The surface this binder covers on its target, a START-like domain-containing protein from a Bacteroidota bacterium, is a helix together with neighbouring strands and loops. It mixes exposed hydrophobic side chains with several acidic ones. The binder is a nanobody, numbered sequentially along its chain rather than by an antibody scheme. All structures and binding outcomes here are computed, and none has been measured.

Target sequence: MVERVKLDLEFVIKSSPTILFQYLSTPSGLVEWFCDDVNIKGSKSYIFFWDGEENPAELVKKVNGKLVKFKLLNNPAEEYFQFEVTKDELTGDIGLLITDFVDADEVEDMNMIWESQVSDLRHALGLA

Starting binder: QVQLAETGGGLVQPGGARTLSCAASESLSSFQFMGWYRQAPGKPRELVAEINKSGYTSYGDSLKGRFTISRDNAANTVNLQMNNLAPEDTALYYCNALRRSGGLVYVYWGQGTQVTVSS

Predicted starting complex, target first:
Amino acid sequence: MVERVKLDLEFVIKSSPTILFQYLSTPSGLVEWFCDDVNIKGSKSYIFFWDGEENPAELVKKVNGKLVKFKLLNNPAEEYFQFEVTKDELTGDIGLLITDFVDADEVEDMNMIWESQVSDLRHALGLA
Amino acid sequence: QVQLAETGGGLVQPGGARTLSCAASESLSSFQFMGWYRQAPGKPRELVAEINKSGYTSYGDSLKGRFTISRDNAANTVNLQMNNLAPEDTALYYCNALRRSGGLVYVYWGQGTQVTVSS
């Protein structure tokens, strides 16, 4: 049995919090960096697509301008992924805190994937 | 099954140049990230260069300026241009690619191509 571990990754995103949150929380924003496609059925039922594969999910929590949390329905019930807009009190930098759960032996690989996807997010926001 | 095939290795003189090419069996757009690694005898595998889906690149320490990674979408290849080669660059060079599907990560490696720098 492979151990599941929690990941917390923090990235500086030099964008307004409002614009950043749109890319974290809307279908048109998410498809620019996070997934290939996303469909919403009702208010909380999502289907994320990577490489043509359906990944049903539920929106568990949304705090406008701050946080969005999803559960992938095929994952253990206690697991989730979450995007949170942060602001550094000392520098004023706007950040993105990503929370995810992965197999312990895939931590480095998933870190590389998130870093690559966040690079795409920066590009979509017009940040070079 | 995704396949990666490296070409371009061989014997090269110190100070010389060489381009390695990695051909993928499917579109490069399906990968979040592709890269080149190398392994010299008795040493761990180390990053040489990487390029993400949007074209952003990263390099191993001290390799930027001598080595350049690029992608050719028409040829479906990721290329590594190596300049000013030295004996310490002698290694087996590997191409890799990473793809995300939901919460899963898929990692693919090529067989490697040998670059040997000798006087």
């Amino acid at each position: 049995m492979v151990e599941r571990v929690k990941l917390d990754l923090e990235f500086v995103i030099k964008s307004s919090p409002t614009i950043l949150f749109q890319y974290l929380s809307t279908p048109s924003g998410l498809v620019e960096w996070f997934c290939d496609d996303v469909n919403i059925k009702g208010s909380k039922s999502y289907i994320f697509f990577w490489d043509g594969e359906e990944n049903p999910a539920e929106l568990v929590k949304k705090v406008n301008g701050k946080l969005v949390k999803f559960k992938l329905l095929n994952n253990p019930a206690e697991e989730y992924f979450q995007f949170e807009v942060t602001k550094d009190e000392l520098t004023g930098d706007i950040g993105l805190l990503i929370t995810d759960f992965v197999d312990a032996d895939e931590v480095e690989d998933m870190n590389m994937i998130w870093e690559s996807q966040v690079s795409d997010l920066r590009h979509a926001l017009g940040l070079a | 099954q995704v396949q990666l095939a490296e070409t371009g290795g061989g014997l090269v003189q110190p100070g010389g140049a060489r381009t390695l090419s990695c051909a993928a069996s499917e579109s490069l757009s399906s990968f979040q990230f592709m890269g080149w690694y190398r392994q010299a005898p008795g040493k761990p595998r180390e990053l040489v260069a990487e390029i993400n889906k949007s074209g952003y690149t990263s390099y191993g320490d001290s390799l930027k300026g001598r080595f350049t990674i690029s992608r050719d979408n028409a040829a479906n290849t990721v290329n590594l241009q190596m300049n000013n080669l030295a004996p310490e660059d002698t290694a087996l060079y590997y191409c890799n690619a990473l793809r995300r599907s939901g919460g899963l990560v898929y990692v693919y490696w090529g067989q490697g191509t040998q670059v040997t720098v000798s006087s």

Each trial alters the incumbent, the best design so far, and is compared with it. Substitutions are always in the binder.

Phe33 in CDR1 rests against the target's Met112, while Gly102 in CDR3 grazes its Trp50 and Asn55. After Phe33Tyr + Gly102Tyr, how well does the binder bind? Less well than before, the prediction says. The variant has no reliable placement, so contacts cannot explain the loss. Either the added hydroxyl or the new ring may fit poorly. The starting design stays.

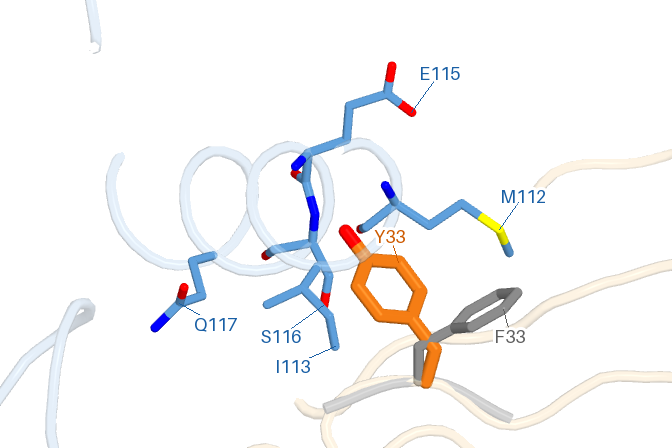
Phe33Tyr, overlaid on the incumbent's pose near target Met112, Ile113 and Ser116, with the old side chain gray, the new one orange and target residues blue. Throughout, dashed lines are the polar contacts of just the one model drawn; the text follows the consensus of the predictions, so the two can differ.

In CDR3, Arg99 forms a salt bridge with the target's Asp51, and Ser101 hydrogen-bonds to its Glu53. Were the binder to carry Arg99Lys + Ser101Gly, how would it fare? It is predicted to do better, and both substitutions are carried forward. Lys99 keeps the bridge, Gly101 only brushes the target's Trp50, and the binder's Gln32 gains hydrogen bonds to target Ser116 and Asp120. A more flexible loop may let the binder settle against the helix, though neither substitution can be credited alone.

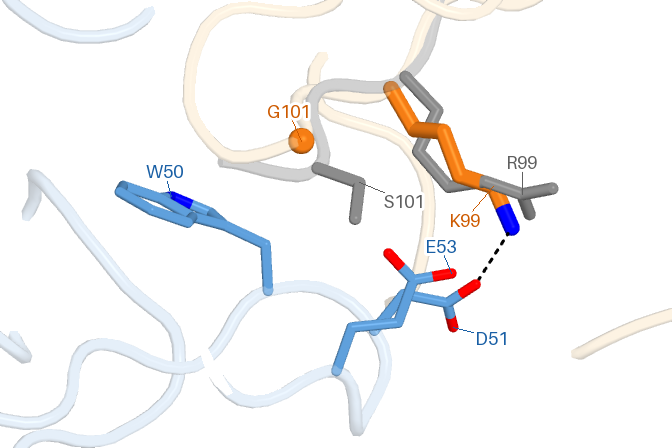
Arg99Lys + Ser101Gly beside target Trp50, Asp51 and Glu53.

Lys99 now lies against the target's Asp51 and pairs with its charge. Imagine a version that differs only by Lys99Gln: how would its affinity compare? Predicted affinity is roughly unchanged, and Lys99 stays. Gln99 hydrogen-bonds to Asp51, which suggests that a neutral donor can stand in for the positive charge.

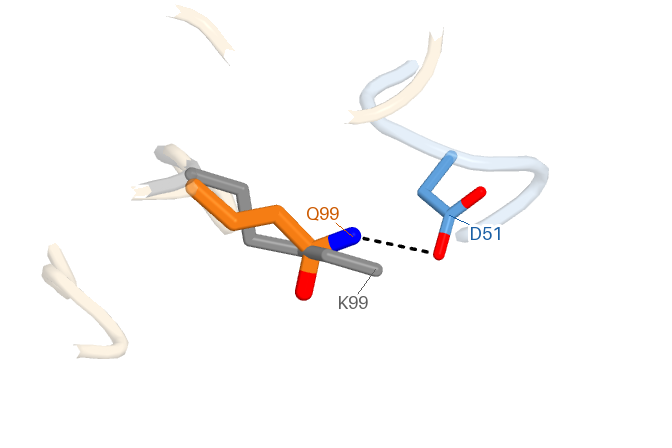
Lys99Gln beside target Asp51.

In CDR2, Ser54 hydrogen-bonds to the target's Asp120, and Tyr56 leans on its His123. How well does the binder bind after Ser54Thr + Tyr56Asn? Probably less well, by the computed result, so the incumbent stands. No dependable pose emerges. Threonine's extra methyl may crowd the site, or asparagine may be a poor replacement for the ring's broad surface.

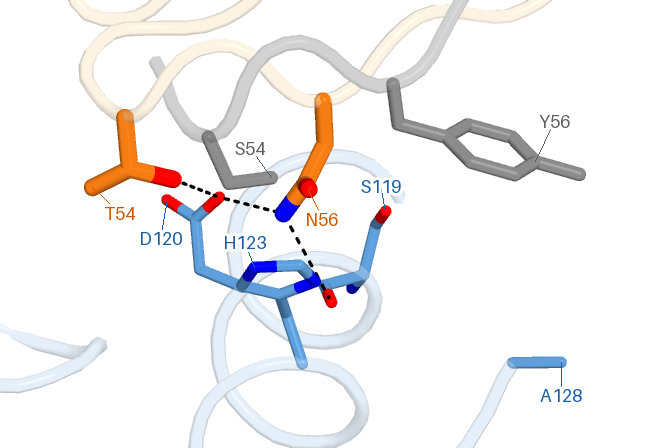
Ser54Thr + Tyr56Asn near target Ser119, Asp120 and His123.

Tyr106 in CDR3 makes only glancing contact with the target's Glu53. How would the binder fare with Tyr106Gly? It is predicted to do far better and becomes the incumbent. Gly106 has no lasting target contact, but the binder's Leu104 now nestles against target Glu106 and Asp109, while some contacts of binder Gln32, Lys99 and Val105 lapse. The benefit seems indirect: trading a bulky ring for glycine may let CDR3 take a more suitable shape.

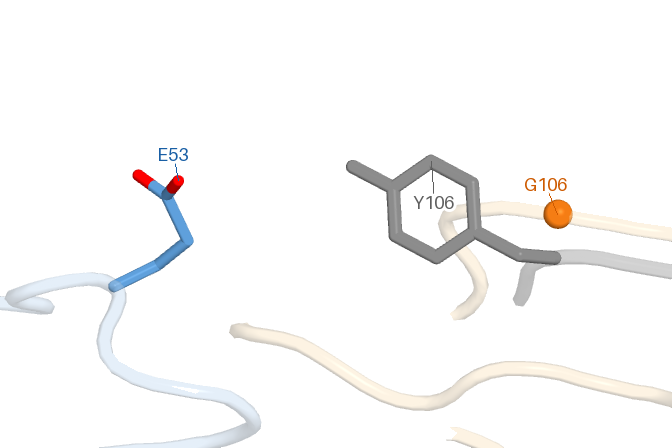
Tyr106Gly near target Glu53.

Gln32 in CDR1 lies across the target's Ile113, Ser116 and Gln117, hydrogen-bonding to Ser116. Imagine changing only this residue, by Gln32Arg: how would affinity compare? Predicted affinity is much lower, and Gln32 stays. Arg32 still touches Gln117 and forms a salt bridge with Asp120, but gives up Ile113 and Ser116. The binder's Asn52 and Leu104 lose contacts too. The longer side chain apparently reaches a charge at the expense of a close fit along the helix.

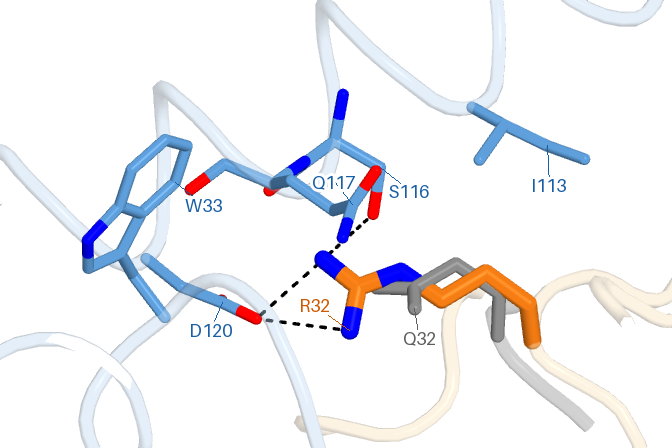
Gln32Arg among target Ile113, Ser116, Gln117 and Asp120.

Ser54 hydrogen-bonds to the target's Asp120, and the backbone of Gly102 bonds to its Asn55. After Ser54Gly + Gly102Ala, how well does the binder bind? Better than before, as modelled, and both substitutions are kept. Gly54 holds Asp120 through its backbone, while Ala102 lightly contacts target Trp50, Asn55 and Leu72. Binder Gln32 regains a backbone bond to Ser116, and Leu104 reaches target Met110. Small residues may allow a close approach at both sites, but their contributions cannot be separated.

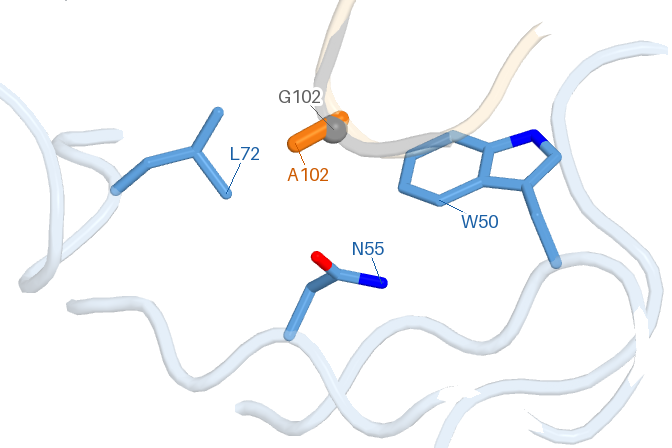
Gly102Ala beside target Trp50, Asn55 and Leu72.

Gly54 has that backbone bond to Asp120, and Leu98 in CDR3 sits against the target's Asp109 and Ile113. Were the binder to carry Gly54Asp + Leu98Phe, how would it fare? Far worse, according to the prediction, so neither is kept. The variant cannot be placed with confidence. A carboxylate near Asp120 could be repelled, and a phenyl ring could crowd the helix, but this pair alone cannot distinguish the two.

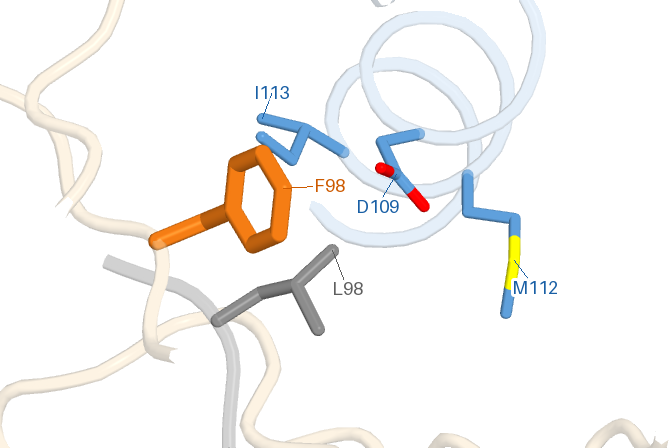
Leu98Phe near target Asp109, Met112 and Ile113.

Leu104 in CDR3 covers the target's Glu106, Asp109 and Met110, while Gly54 still bonds to Asp120. Picture a version with Gly54Asp + Leu104Thr: how would its affinity compare? It is expected to be much lower, and the incumbent remains. Asp54 sits close to the like-charged Asp120, and Thr104 only skims Glu106 and Met110. Binder Ala102 gains contacts, but Gln32 and Asn52 lose hydrogen bonds to target Ser116. Repulsion and reduced hydrophobic cover are both plausible causes.

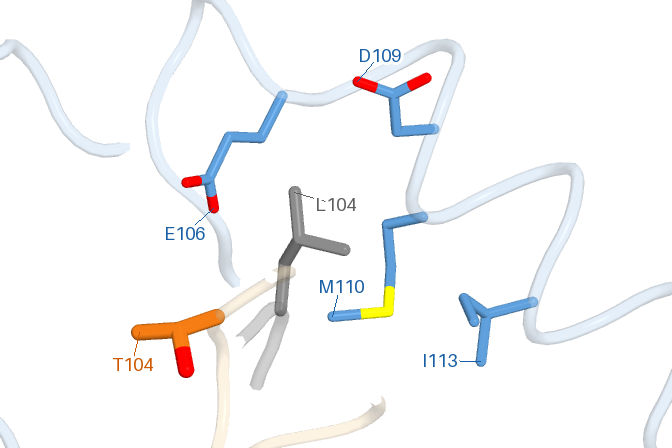
Leu104Thr near target Glu106, Asp109 and Met110.

Tyr56 rests on the target's His123, and Gly101 just reaches its Trp50. After Tyr56Thr + Gly101Glu, how well does the binder bind? The prediction is much weaker binding, so both are dropped. With no trustworthy pose, the reason is uncertain. The ring at binder position 56 is again removed, and the new glutamate brings negative charge toward the target's Asp51 and Glu53.

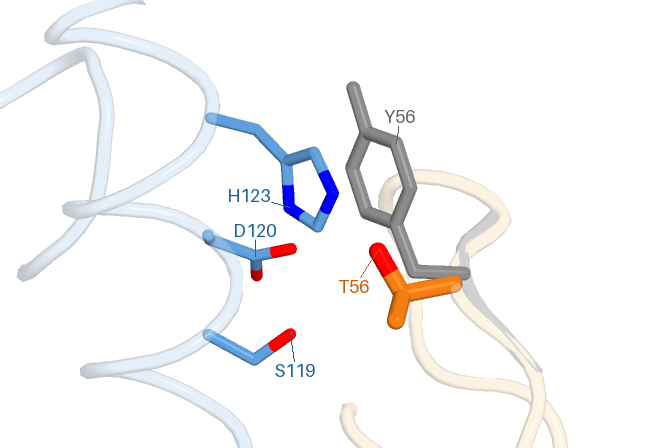
Tyr56Thr, overlaid on the incumbent's pose near target Ser119, Asp120 and His123.

Gly54 and Lys99 each engage a target aspartate, Asp120 and Asp51 respectively. How would a binder carrying Gly54Leu + Lys99Ile fare? It is predicted to do far worse, and the incumbent holds. Leu54 finds no consistent partner, Ile99 merely grazes target Ile113, and binder Gln32 loses contacts with Ser116. Hydrocarbon side chains cannot hydrogen-bond to a carboxylate, so either substitution may leave an acidic group poorly satisfied.

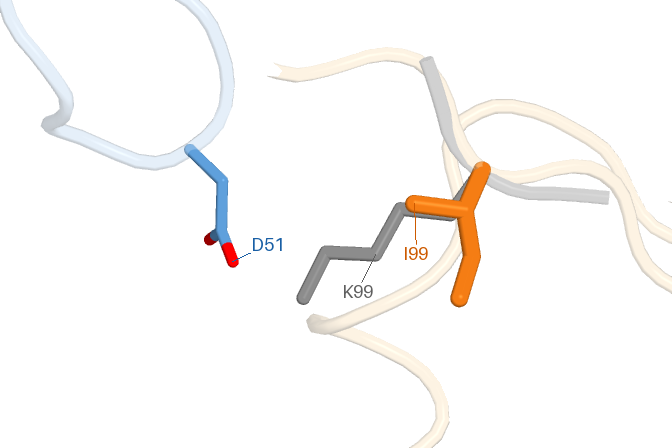
Lys99Ile near target Asp51.

Lys53 in CDR2 forms a salt bridge with the target's Asp36, and Leu98 contacts its Asp109 and Ile113. Imagine Lys53Arg + Leu98Arg: how would affinity compare? Computed affinity is much lower, and neither is adopted. Arg53 bridges both Asp36 and Asp51, while Arg98 lies against Met112 and Ile113. However, the binder shifts, and its Gln32 loses contact with Ile113 and a backbone bond to Ser116. Extra charge pairing apparently fails to offset the disturbed fit, perhaps because arginine suits that hydrophobic patch poorly.

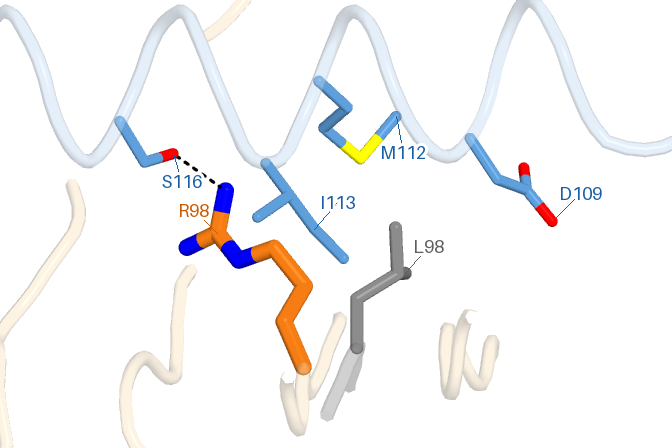
Leu98Arg among target Asp109, Met112, Ile113 and Ser116.

Gly54 meets the target's Asp120 through its backbone alone. After Gly54Asp by itself, how well does the binder bind? Much less well, the model indicates, and glycine stays. No convincing pose is found, but repulsion from Asp120 and lack of room are reasonable suspects. Since this substitution suffices for a large predicted loss, the earlier pairs containing it say little about Leu98Phe or Leu104Thr.

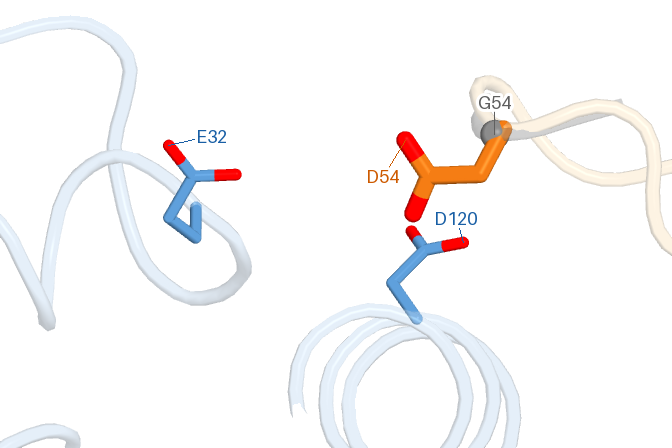
Gly54Asp, overlaid on the incumbent's pose near target Glu32 and Asp120.

Asn52 in CDR2 hydrogen-bonds to the target's Asp120 and the backbone of its Ser116, while Val107 in CDR3 touches its Asp109. Were the binder to carry Asn52Thr + Val107Ser, how would it fare? It is predicted to do better, and both are carried forward. Thr52 keeps a bond to Asp120 and fits against Ser116, and Ser107 hydrogen-bonds to Asp109. Small hydroxyl side chains plausibly suit these carboxylates, although either substitution could account for the gain.

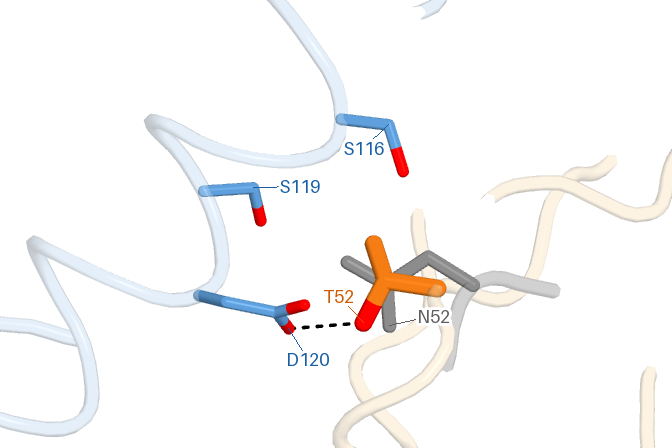
Asn52Thr beside target Ser116, Ser119 and Asp120.

Gly101 and Ala102 both brush the target's Trp50, and Ala102 also skims its Asn55 and Leu72. Imagine a version with Gly101Ser + Ala102Thr: how would its affinity compare? Predicted affinity is much lower, so the incumbent stays. Both new residues hydrogen-bond to target Glu53, and binder Val105 gains contacts with the helix, but Gln32 loses hydrogen bonds to Ser116 and Asp120. Those bonds appeared in the trial that removed Ser101, suggesting that tethering this loop to Glu53 may draw CDR1 out of place.

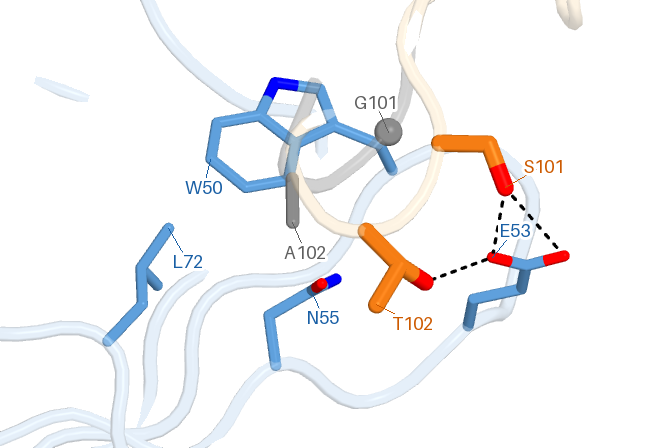
Gly101Ser + Ala102Thr near target Trp50, Glu53, Asn55 and Leu72.

The best design overall carries Asn52Thr + Ser54Gly + Arg99Lys + Ser101Gly + Gly102Ala + Tyr106Gly + Val107Ser. It is predicted to bind far better than the starting binder, with a confidently modelled interface.

Final binder: QVQLAETGGGLVQPGGARTLSCAASESLSSFQFMGWYRQAPGKPRELVAEITKGGYTSYGDSLKGRFTISRDNAANTVNLQMNNLAPEDTALYYCNALKRGAGLVGSYWGQGTQVTVSS

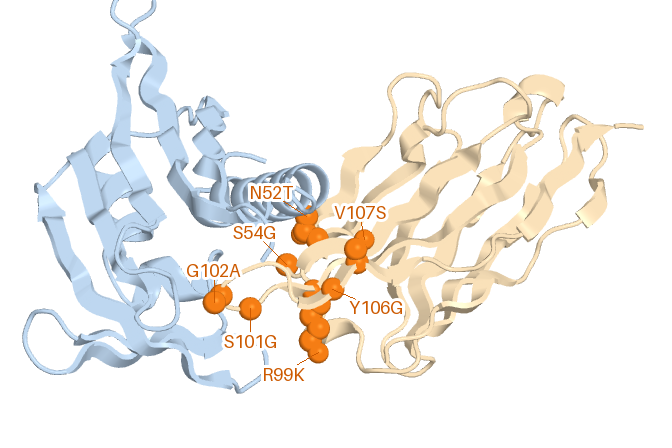
The final complex, with the target pale blue, the binder pale orange and side chains that differ from the start as orange spheres.

For this target, the predictions favor a close fit along the helix from Asp109 to Asp120. Binder Gln32 supplies neutral hydrogen bonding to Ser116 and Asp120, while Phe33, Leu98 and Leu104 give hydrophobic cover to Met112, Ile113 and Met110. Arg100, never varied, lies against target Trp50, Ile113 and Trp114 and bonds to Gln117. Tyr56, now against target Ser119, seems worth keeping, though it was only replaced in pairs.

The target's acidic groups are served by polar partners: Lys53 for Asp36, lysine or glutamine at binder position 99 for Asp51, Thr52 and the Gly54 backbone for Asp120, and Ser107 for Asp109. The predictions also favor glycine at binder positions 54, 101 and 106, and a small residue at 102. They argue against aspartate at 54, arginine at 32, and any new salt bridge or hydrogen bond that costs the binder its fit against the helix.